Student: The target is a bacterial DUF4186 domain-containing protein: MRNLDDIFKALSKSAFRSKFHLKGKDLDYLRSKSLPVILVHAQDFIAERLAPAVLENDGKQTPFRGHPVFVAQHATACCCRGCLQKWHYIAKGRALTPAEEAYIVAVLERWLLEETKKLP

The starting minibinder is: NFVNNFIVETPEEAKRFMEIFAKMMIEEAKRRLGGNLEAIREYANQVEGLKESLLGEAKEAAGDPKRIRREAEEFESMVKAALEEVLQ

Predicted starting complex, target first:
């Protein structure tokens, strides 16, 4: 796990991660549900799709679109266990701890807040 | 840009371009990453996911050739940037 200012500085240097933005249906969904509701969805997605020690879908299963959390996961490199290890220093091959799940949700929250501040 | 060699004004033309470019970039990843099979597989999965996403956007833009072209351009841009990131 990393200091949030440090990881966001590192993400800002990635051309790939910087290309992800909320738009279209994903932005509309965030606005209609509100950020608190979206973060509850984020908690559920992380617990179901990333936390288990063994995932049949590891590394490739976060969609690029379809929910604002999915966009945020790709933008912050929280999209697979490989990215969590490389970018967030969270070892793969074991279940996420509750502290690691909370950390990931905090990363997603910060990205979603910053992204919505840029929007009219 | 590689897309400049193509007419991309319909969803079918976007699909053809994205299939050709994805294959080209996956082969480049194999050359650049060598025996790192996990990294190659991970990149190929990202490219296929990006293709599915941006082709979906192009299909929703049927009848708007400029928007369809922009999705193809975005695909090329993202797939290139993803390769550069995996090489770091």
């Amino acid at each position: 796990m990393r200091n949030l200012d440090d990881i966001f500085k590192a993400l800002s240097k990635s051309a790939f991660r910087s290309k992800f933005h909320l738009k279209g249906k994903d932005l509309d969904y965030l606005r209609s549900k509100s950020l608190p509701v979206i973060l509850v969805h984020a908690q559920d997605f992380i617990a179901e799709r990333l936390a288990p020690a063994v995932l049949e879908n590891d590394g490739k299963q976060t969609p690029f679109r379809g929910h604002p959390v999915f966009v945020a996961q790709h933008a912050t490199a929280c999209c697979c266990r490989g990215c969590l290890q490389k970018w967030h220093y969270i070892a793969k091959g074991r279940a996420l701890t509750p502290a690691e799940e909370a950390y990931i949700v905090a990363v997603l929250e910060r990205w979603l807040l910053e992204e919505t501040k840029k929007l009219p | 840009n590689f897309v400049n060699n193509f007419i991309v004004e319909t969803p079918e033309e976007a699909k053809r371009f994205m299939e050709i470019f994805a294959k080209m970039m996956i082969e480049e990843a194999k050359r650049r990453l060598g025996g790192n099979l996990e990294a190659i597989r991970e990149y190929a999965n990202q490219v296929e996911g990006l293709k599915e996403s941006l082709l979906g956007e192009a299909k929703e833009a049927a009848g708007d050739p400029k928007r369809i072209r922009r999705e193809a351009e975005e695909f090329e841009s993202m797939v290139k940037a993803a390769l550069e990131e995996v090489l770091q």

How does it sit?

Tutor: All structures and binding changes here are computed from modelled interfaces, not measured. On binder helix 2, Leu50 rests against target Phe64, while Glu38, Glu57 and Glu60 pair with target Lys92, Arg65 and Lys25. On helix 3, Met78, Ala81 and Ala82 cover the patch around target Phe16 and Lys19, and Glu85 reaches target Arg17.

Student: What does editing binder glutamine 46 to lysine do? It grazes target Phe16 and Phe64 from helix 2.

Tutor: Predicted binding is unchanged. Lys46 lies against Phe16, but repulsion from target Arg17 may cancel any benefit.

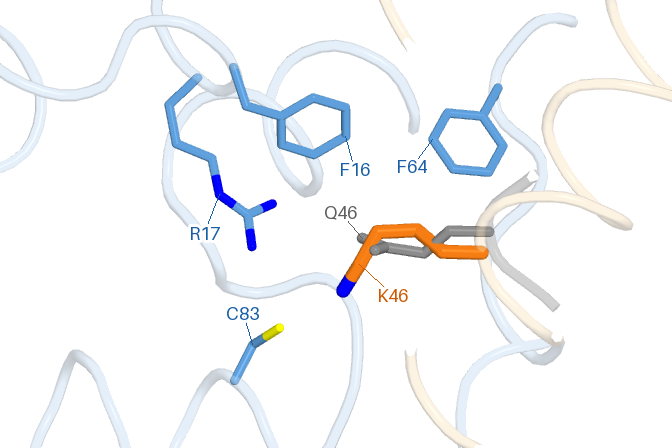
Glutamine 46 to lysine, old side chain gray and new orange, with target Phe16, Arg17 and Phe64 in blue. Here and below, any dashes link polar atoms that lie close in one sampled model; a bond that most other predictions lack is treated as absent in the text.

Student: And asparagine 45 to glutamine? This helix 2 residue has no stable partner.

Tutor: Predicted binding holds level, although Gln45 hydrogen-bonds to the backbone of target Gly59.

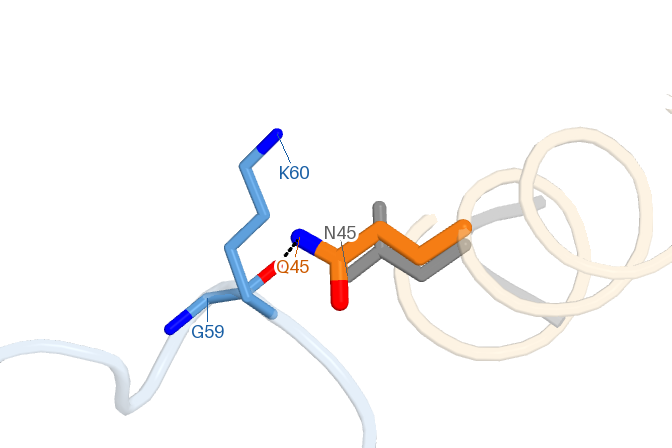
Asparagine 45 to glutamine, with target Gly59 and Lys60.

Student: What about leucine 50 to arginine, where the binder meets target Phe64?

Tutor: That is predicted to weaken binding greatly, and no reliable pose emerges. A charge probably suits this hydrophobic contact poorly.

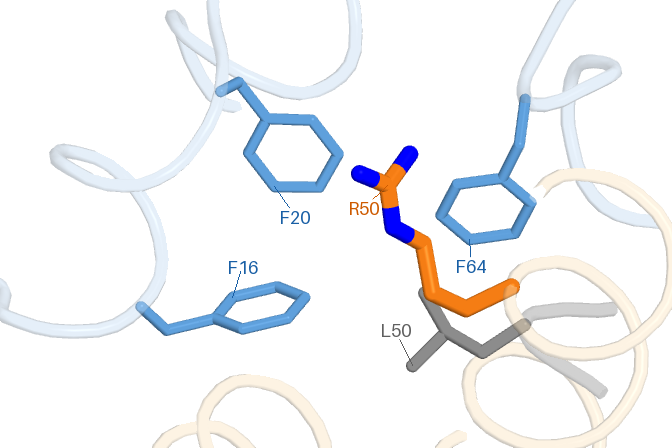
Leucine 50 to arginine, with target Phe16, Phe20 and Phe64.

Student: On helix 3, Ser77 hydrogen-bonds to target Lys19. What of serine 77 to aspartate?

Tutor: Predicted binding stays about the same. Asp77 only brushes Lys19, so that hydrogen bond seems dispensable.

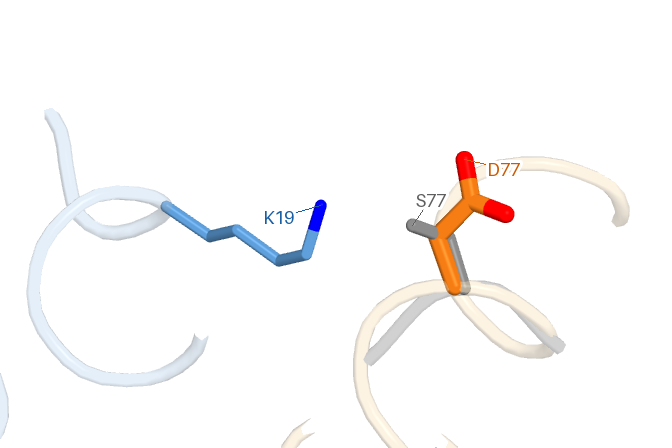
Serine 77 to aspartate, with target Lys19.

Student: Take serine 53 to alanine with leucine 54 to phenylalanine, on helix 2. Ser53 skims target Phe64 and Arg65; Leu54 makes no lasting contact.

Tutor: Predicted binding is improved, and this variant becomes the baseline. Neither position gains contacts, leaving the result unexplained, though alanine may stabilize the helix.

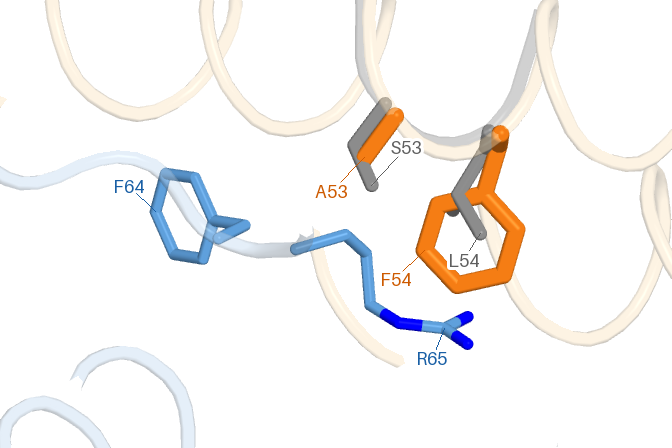
Serine 53 to alanine and leucine 54 to phenylalanine, with target Phe64 and Arg65.

Student: How about methionine 78 to leucine, which sits against target Lys19 and Phe20?

Tutor: It leaves predicted binding essentially unchanged, so Met78 stays. Leucine covers those residues and target Phe16, apparently a comparable hydrophobic fit.

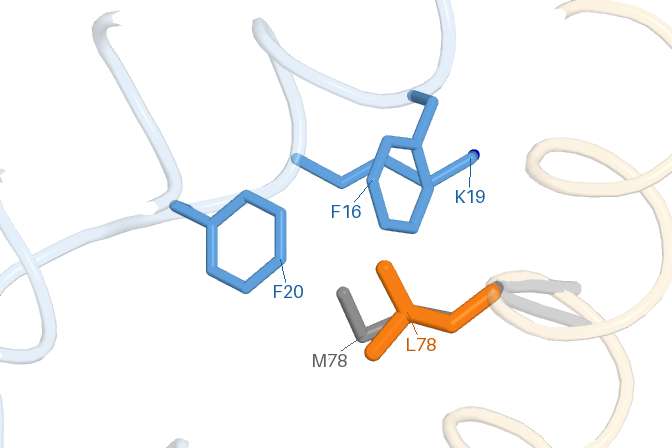
Methionine 78 to leucine, with target Phe16, Lys19 and Phe20.

Student: And serine 77 to glutamate with glutamate 85 to serine? Ser77 bonds to target Lys19; Glu85 engages target Ser14, Phe16 and Arg17.

Tutor: Predicted binding is sharply reduced. Glu77 gains a salt bridge to Lys19, but Ser85 makes only a backbone hydrogen bond with target Lys86. The losses at 85 probably outweigh the gain.

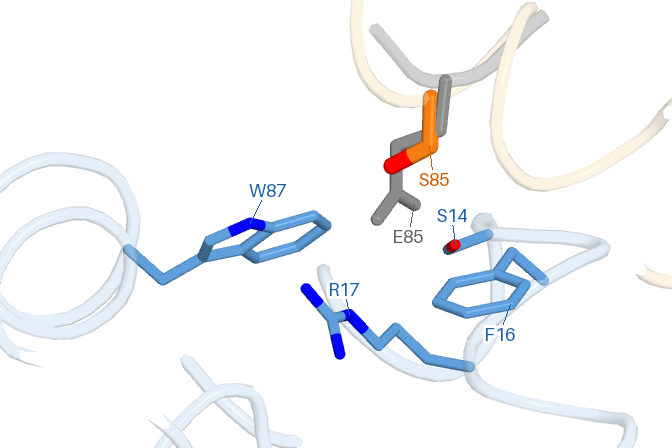
Glutamate 85 to serine, with target Ser14, Phe16 and Arg17.

Student: What about asparagine 45 to tyrosine plus leucine 50 to tyrosine? Asn45 now grazes target Gly59 and Gln61, and Leu50 meets target Phe64.

Tutor: Together they are predicted to impair binding severely. Tyr45 contacts Gly59 and Tyr50 contacts target Phe16 and Phe64, while binder Gln46 loses Phe16. The rings may crowd the interface, though neither can be blamed alone.

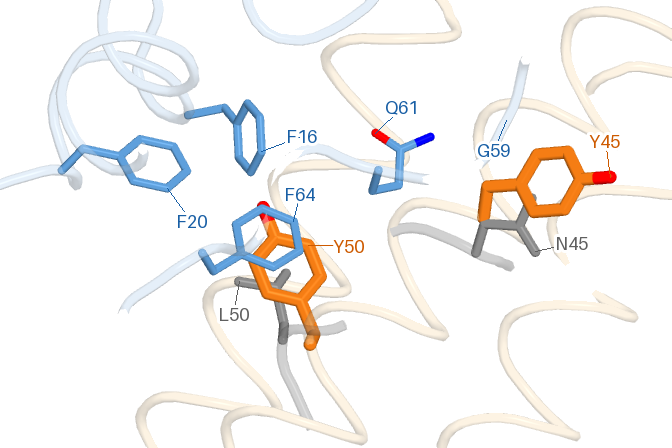
Asparagine 45 and leucine 50 to tyrosine, with target Phe16, Gly59 and Phe64.

Student: Glu42, on helix 2, has no consistent target contact. What does glutamate 42 to histidine do?

Tutor: It is predicted to strengthen binding and joins the baseline. His42 lightly touches target Cys80 and Cys83. Binder Asn45 settles against target Gly59, and Glu85 against target Arg17 and Trp87, so the benefit may be indirect.

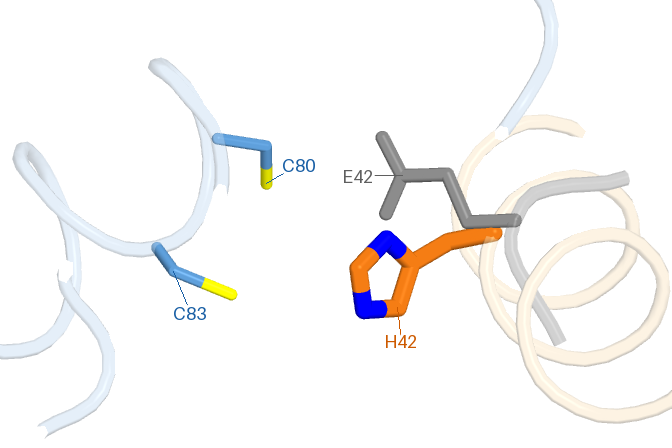
Glutamate 42 to histidine, with target Cys80 and Cys83.

Student: And glutamate 85 to leucine? The glutamate hydrogen-bonds to target Ser14, forms a salt bridge with Arg17, and lies against Phe16 and Trp87.

Tutor: Predicted binding is reduced. Leu85 keeps the aromatic contacts but loses Ser14 and Arg17, suggesting that the carboxylate matters.

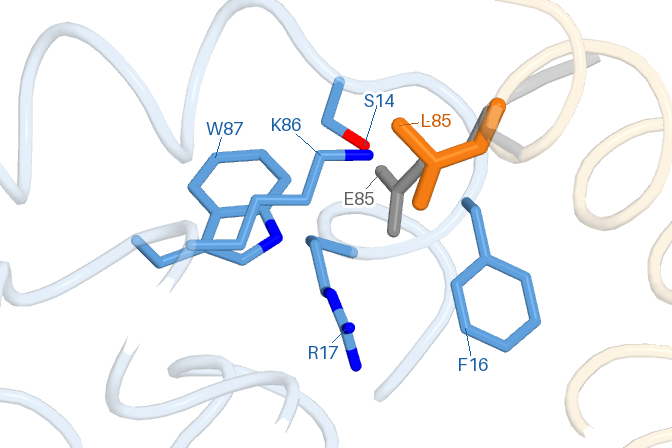
Glutamate 85 to leucine, with target Ser14, Arg17 and Trp87.

Student: What of glutamate 57 to valine with glutamate 85 to arginine? The glutamates pair with target Arg65 and Arg17, respectively.

Tutor: This variant is predicted to weaken binding greatly, and its placement is uncertain. Both acids are gone, and Arg85 would plausibly repel Arg17.

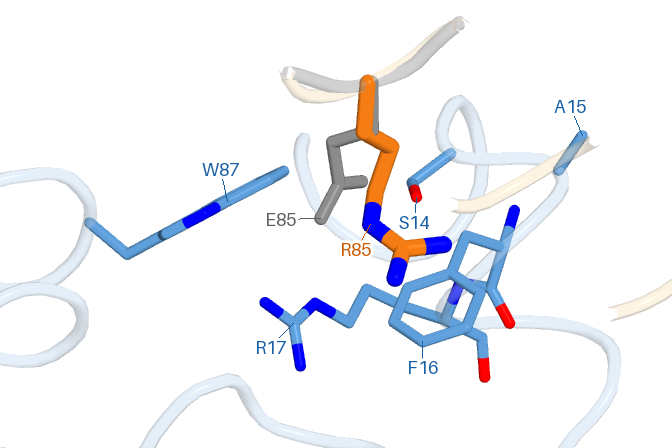
Glutamate 85 to arginine, overlaid on the baseline's pose, with target Ser14, Phe16 and Arg17.

Student: How does leucine 37 to glutamate fare, at a helix 2 position without a regular partner?

Tutor: Predicted binding is unchanged. Glu37 finds no partner either, presumably lying outside the interface.

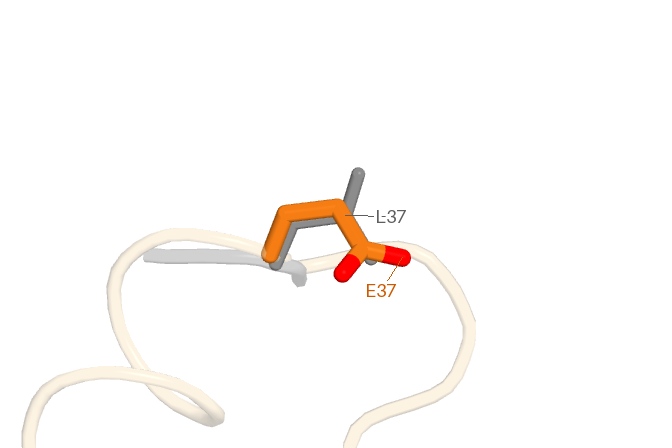
Leucine 37 to glutamate, with no target residue close enough to draw.

Student: Consider glutamate 38 to glutamine with glutamate 85 to tyrosine. The originals bridge to target Lys92 and Arg17.

Tutor: Predicted binding is greatly reduced. Gln38 scarcely reaches Lys92, while Tyr85 hydrogen-bonds to target Arg17 and Trp87. Neutral contacts seem a poor substitute for the charge pairs.

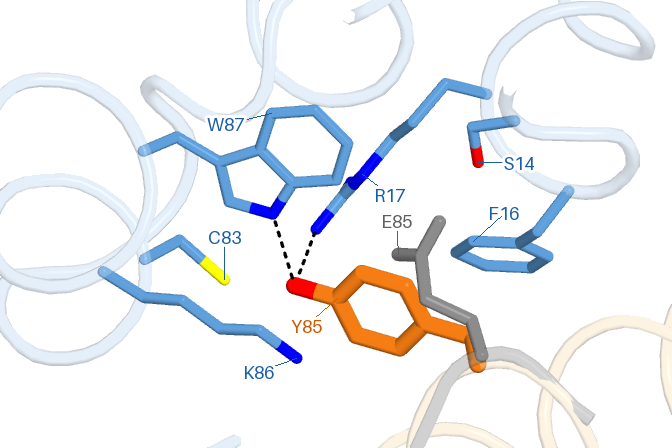
Glutamate 85 to tyrosine, with target Phe16, Arg17 and Trp87.

Student: And alanine 81 to serine, nestled against target Ala15, Phe16 and Lys19?

Tutor: No real change in binding is predicted. Ser81 loses Lys19 but keeps the others, probably because it is still small.

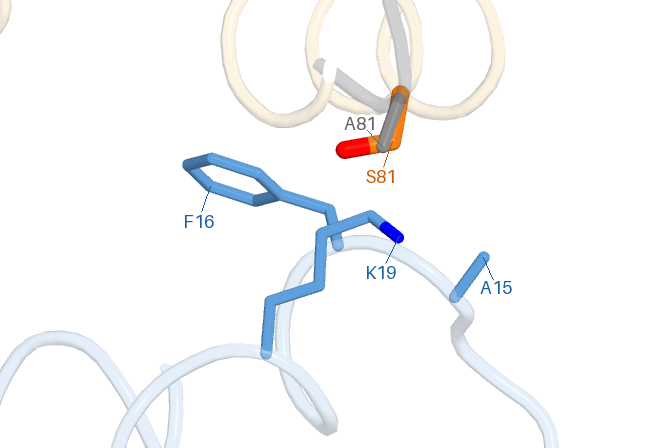
Alanine 81 to serine, with target Ala15, Phe16 and Lys19.

Student: What if arginine 41 to glutamate accompanies glutamate 85 to leucine? Arg41 skims target Asn57 and Asp58 from helix 2; Glu85 holds target Ser14 and Arg17.

Tutor: The pair is predicted to impair binding. Glu41 makes no stable contact, and Leu85 again lacks the polar ones, which likely explains the drop.

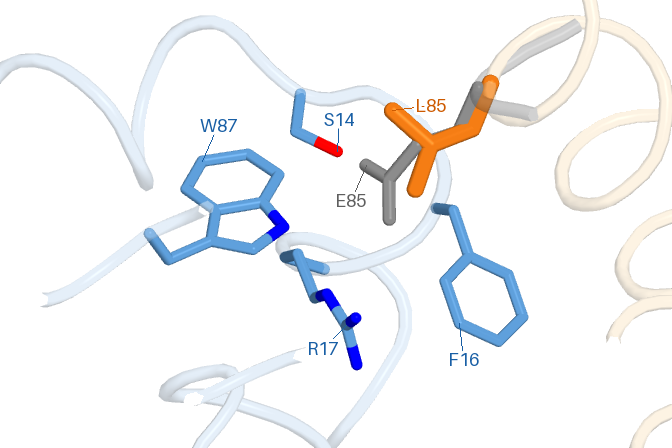
Glutamate 85 to leucine, with target Ser14, Phe16 and Arg17.

Student: How about glycine 49 to tryptophan with serine 77 to isoleucine? Gly49, on helix 2, grazes target Phe64; Ser77 bonds to target Lys19.

Tutor: Predicted binding is heavily reduced. Trp49 contacts target Lys60, Pro63 and Phe64, and Ile77 leans on Lys19, which binder Ala81 loses. Since aspartate is tolerated at 77, tryptophan's bulk is a reasonable suspect, though not isolated.

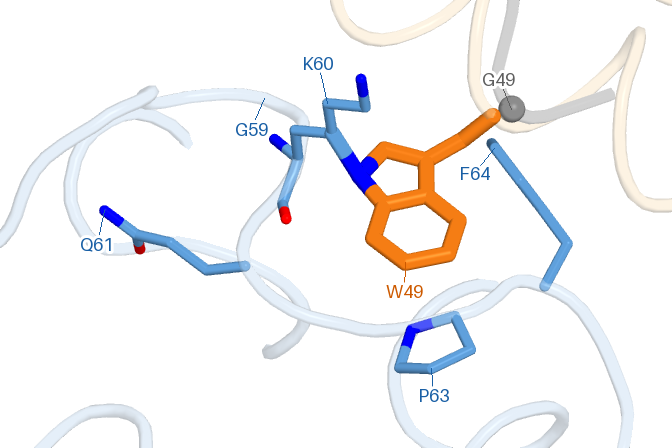
Glycine 49 to tryptophan, with target Lys60, Pro63 and Phe64.

Student: And phenylalanine 54 to leucine with methionine 78 to leucine? Phe54 lacks a steady partner; Met78 covers target Phe16, Lys19 and Phe20.

Tutor: This is predicted to improve binding, and both edits enter the baseline. Leu78 keeps those contacts, Leu54 brushes target Arg65, and binder Glu74 gains a salt bridge to that arginine. Leu78 alone is neutral on an earlier baseline, so restoring Leu54, or the combination, may be responsible.

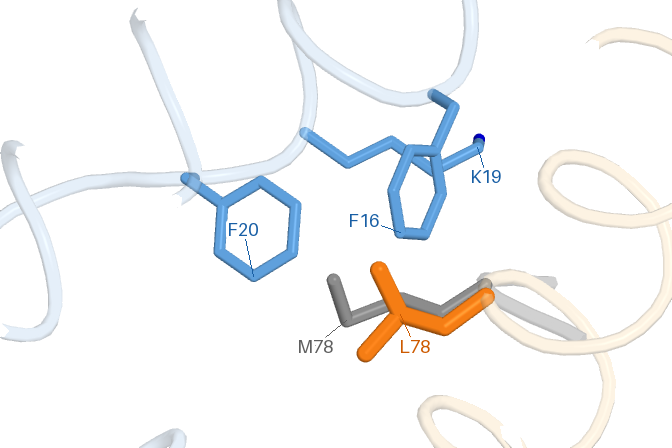
Methionine 78 to leucine, with target Phe16, Lys19 and Phe20.

Student: What about alanine 53 to arginine with glutamate 57 to arginine? Ala53 rests on target Arg65, which Glu57 now only grazes.

Tutor: They are predicted to weaken binding substantially. Arg53 hydrogen-bonds to the backbone of target Phe64, but Arg57 approaches target Lys23, and binder Glu60 replaces Glu74 as Arg65's partner. This basic patch probably repels added positive charge.

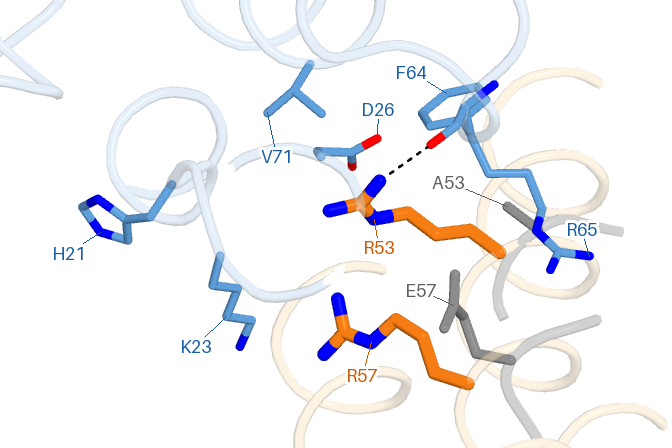
Alanine 53 and glutamate 57 to arginine, with target Lys23, Phe64 and Arg65.

Student: Which design is best overall?

Tutor: The one carrying His42, Ala53 and Leu78, with Leu54 restored: NFVNNFIVETPEEAKRFMEIFAKMMIEEAKRRLGGNLEAIRHYANQVEGLKEALLGEAKEAAGDPKRIRREAEEFESLVKAALEEVLQ

Its predicted binding is greatly improved over the start, with a confidently modelled interface.

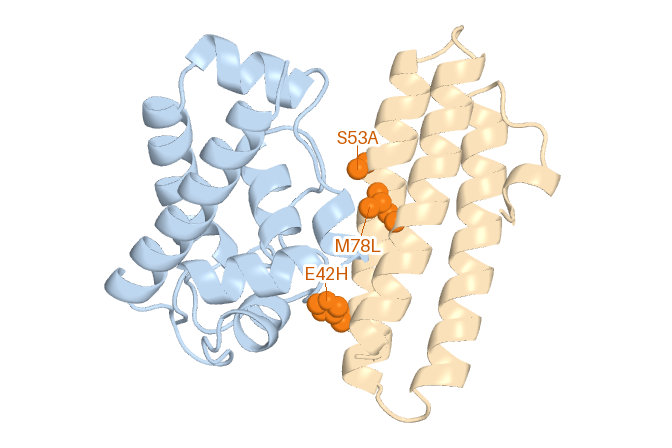
The final complex, target pale blue and binder pale orange, with side chains that differ from the start as orange spheres.

Student: So what does this target want from a binder?

Tutor: The predictions favor a compact hydrophobic center bordered by acids. Binder Leu50 meets target Phe64, while Leu78 and small residues at 81 and 82 cover the target's Phe16 patch. Glutamate at 85 has the clearest support, combining aromatic contacts with bonds to target Ser14 and Arg17. Binder glutamates 38, 52 and 60 pair with target Lys92, Lys60 and Lys25, and Glu74 with target Lys23 and Arg65. Histidine is favored at 42, where it ends up hydrogen-bonding to target Asp58, and alanine at 53 fits against target Arg65.

The predictions disfavor replacing Glu85 or putting arginine at 50. Less certainly, because those edits come paired, they also disfavor arginines at 53 and 57 and large rings at 45, 49 and 50, even when these add contacts.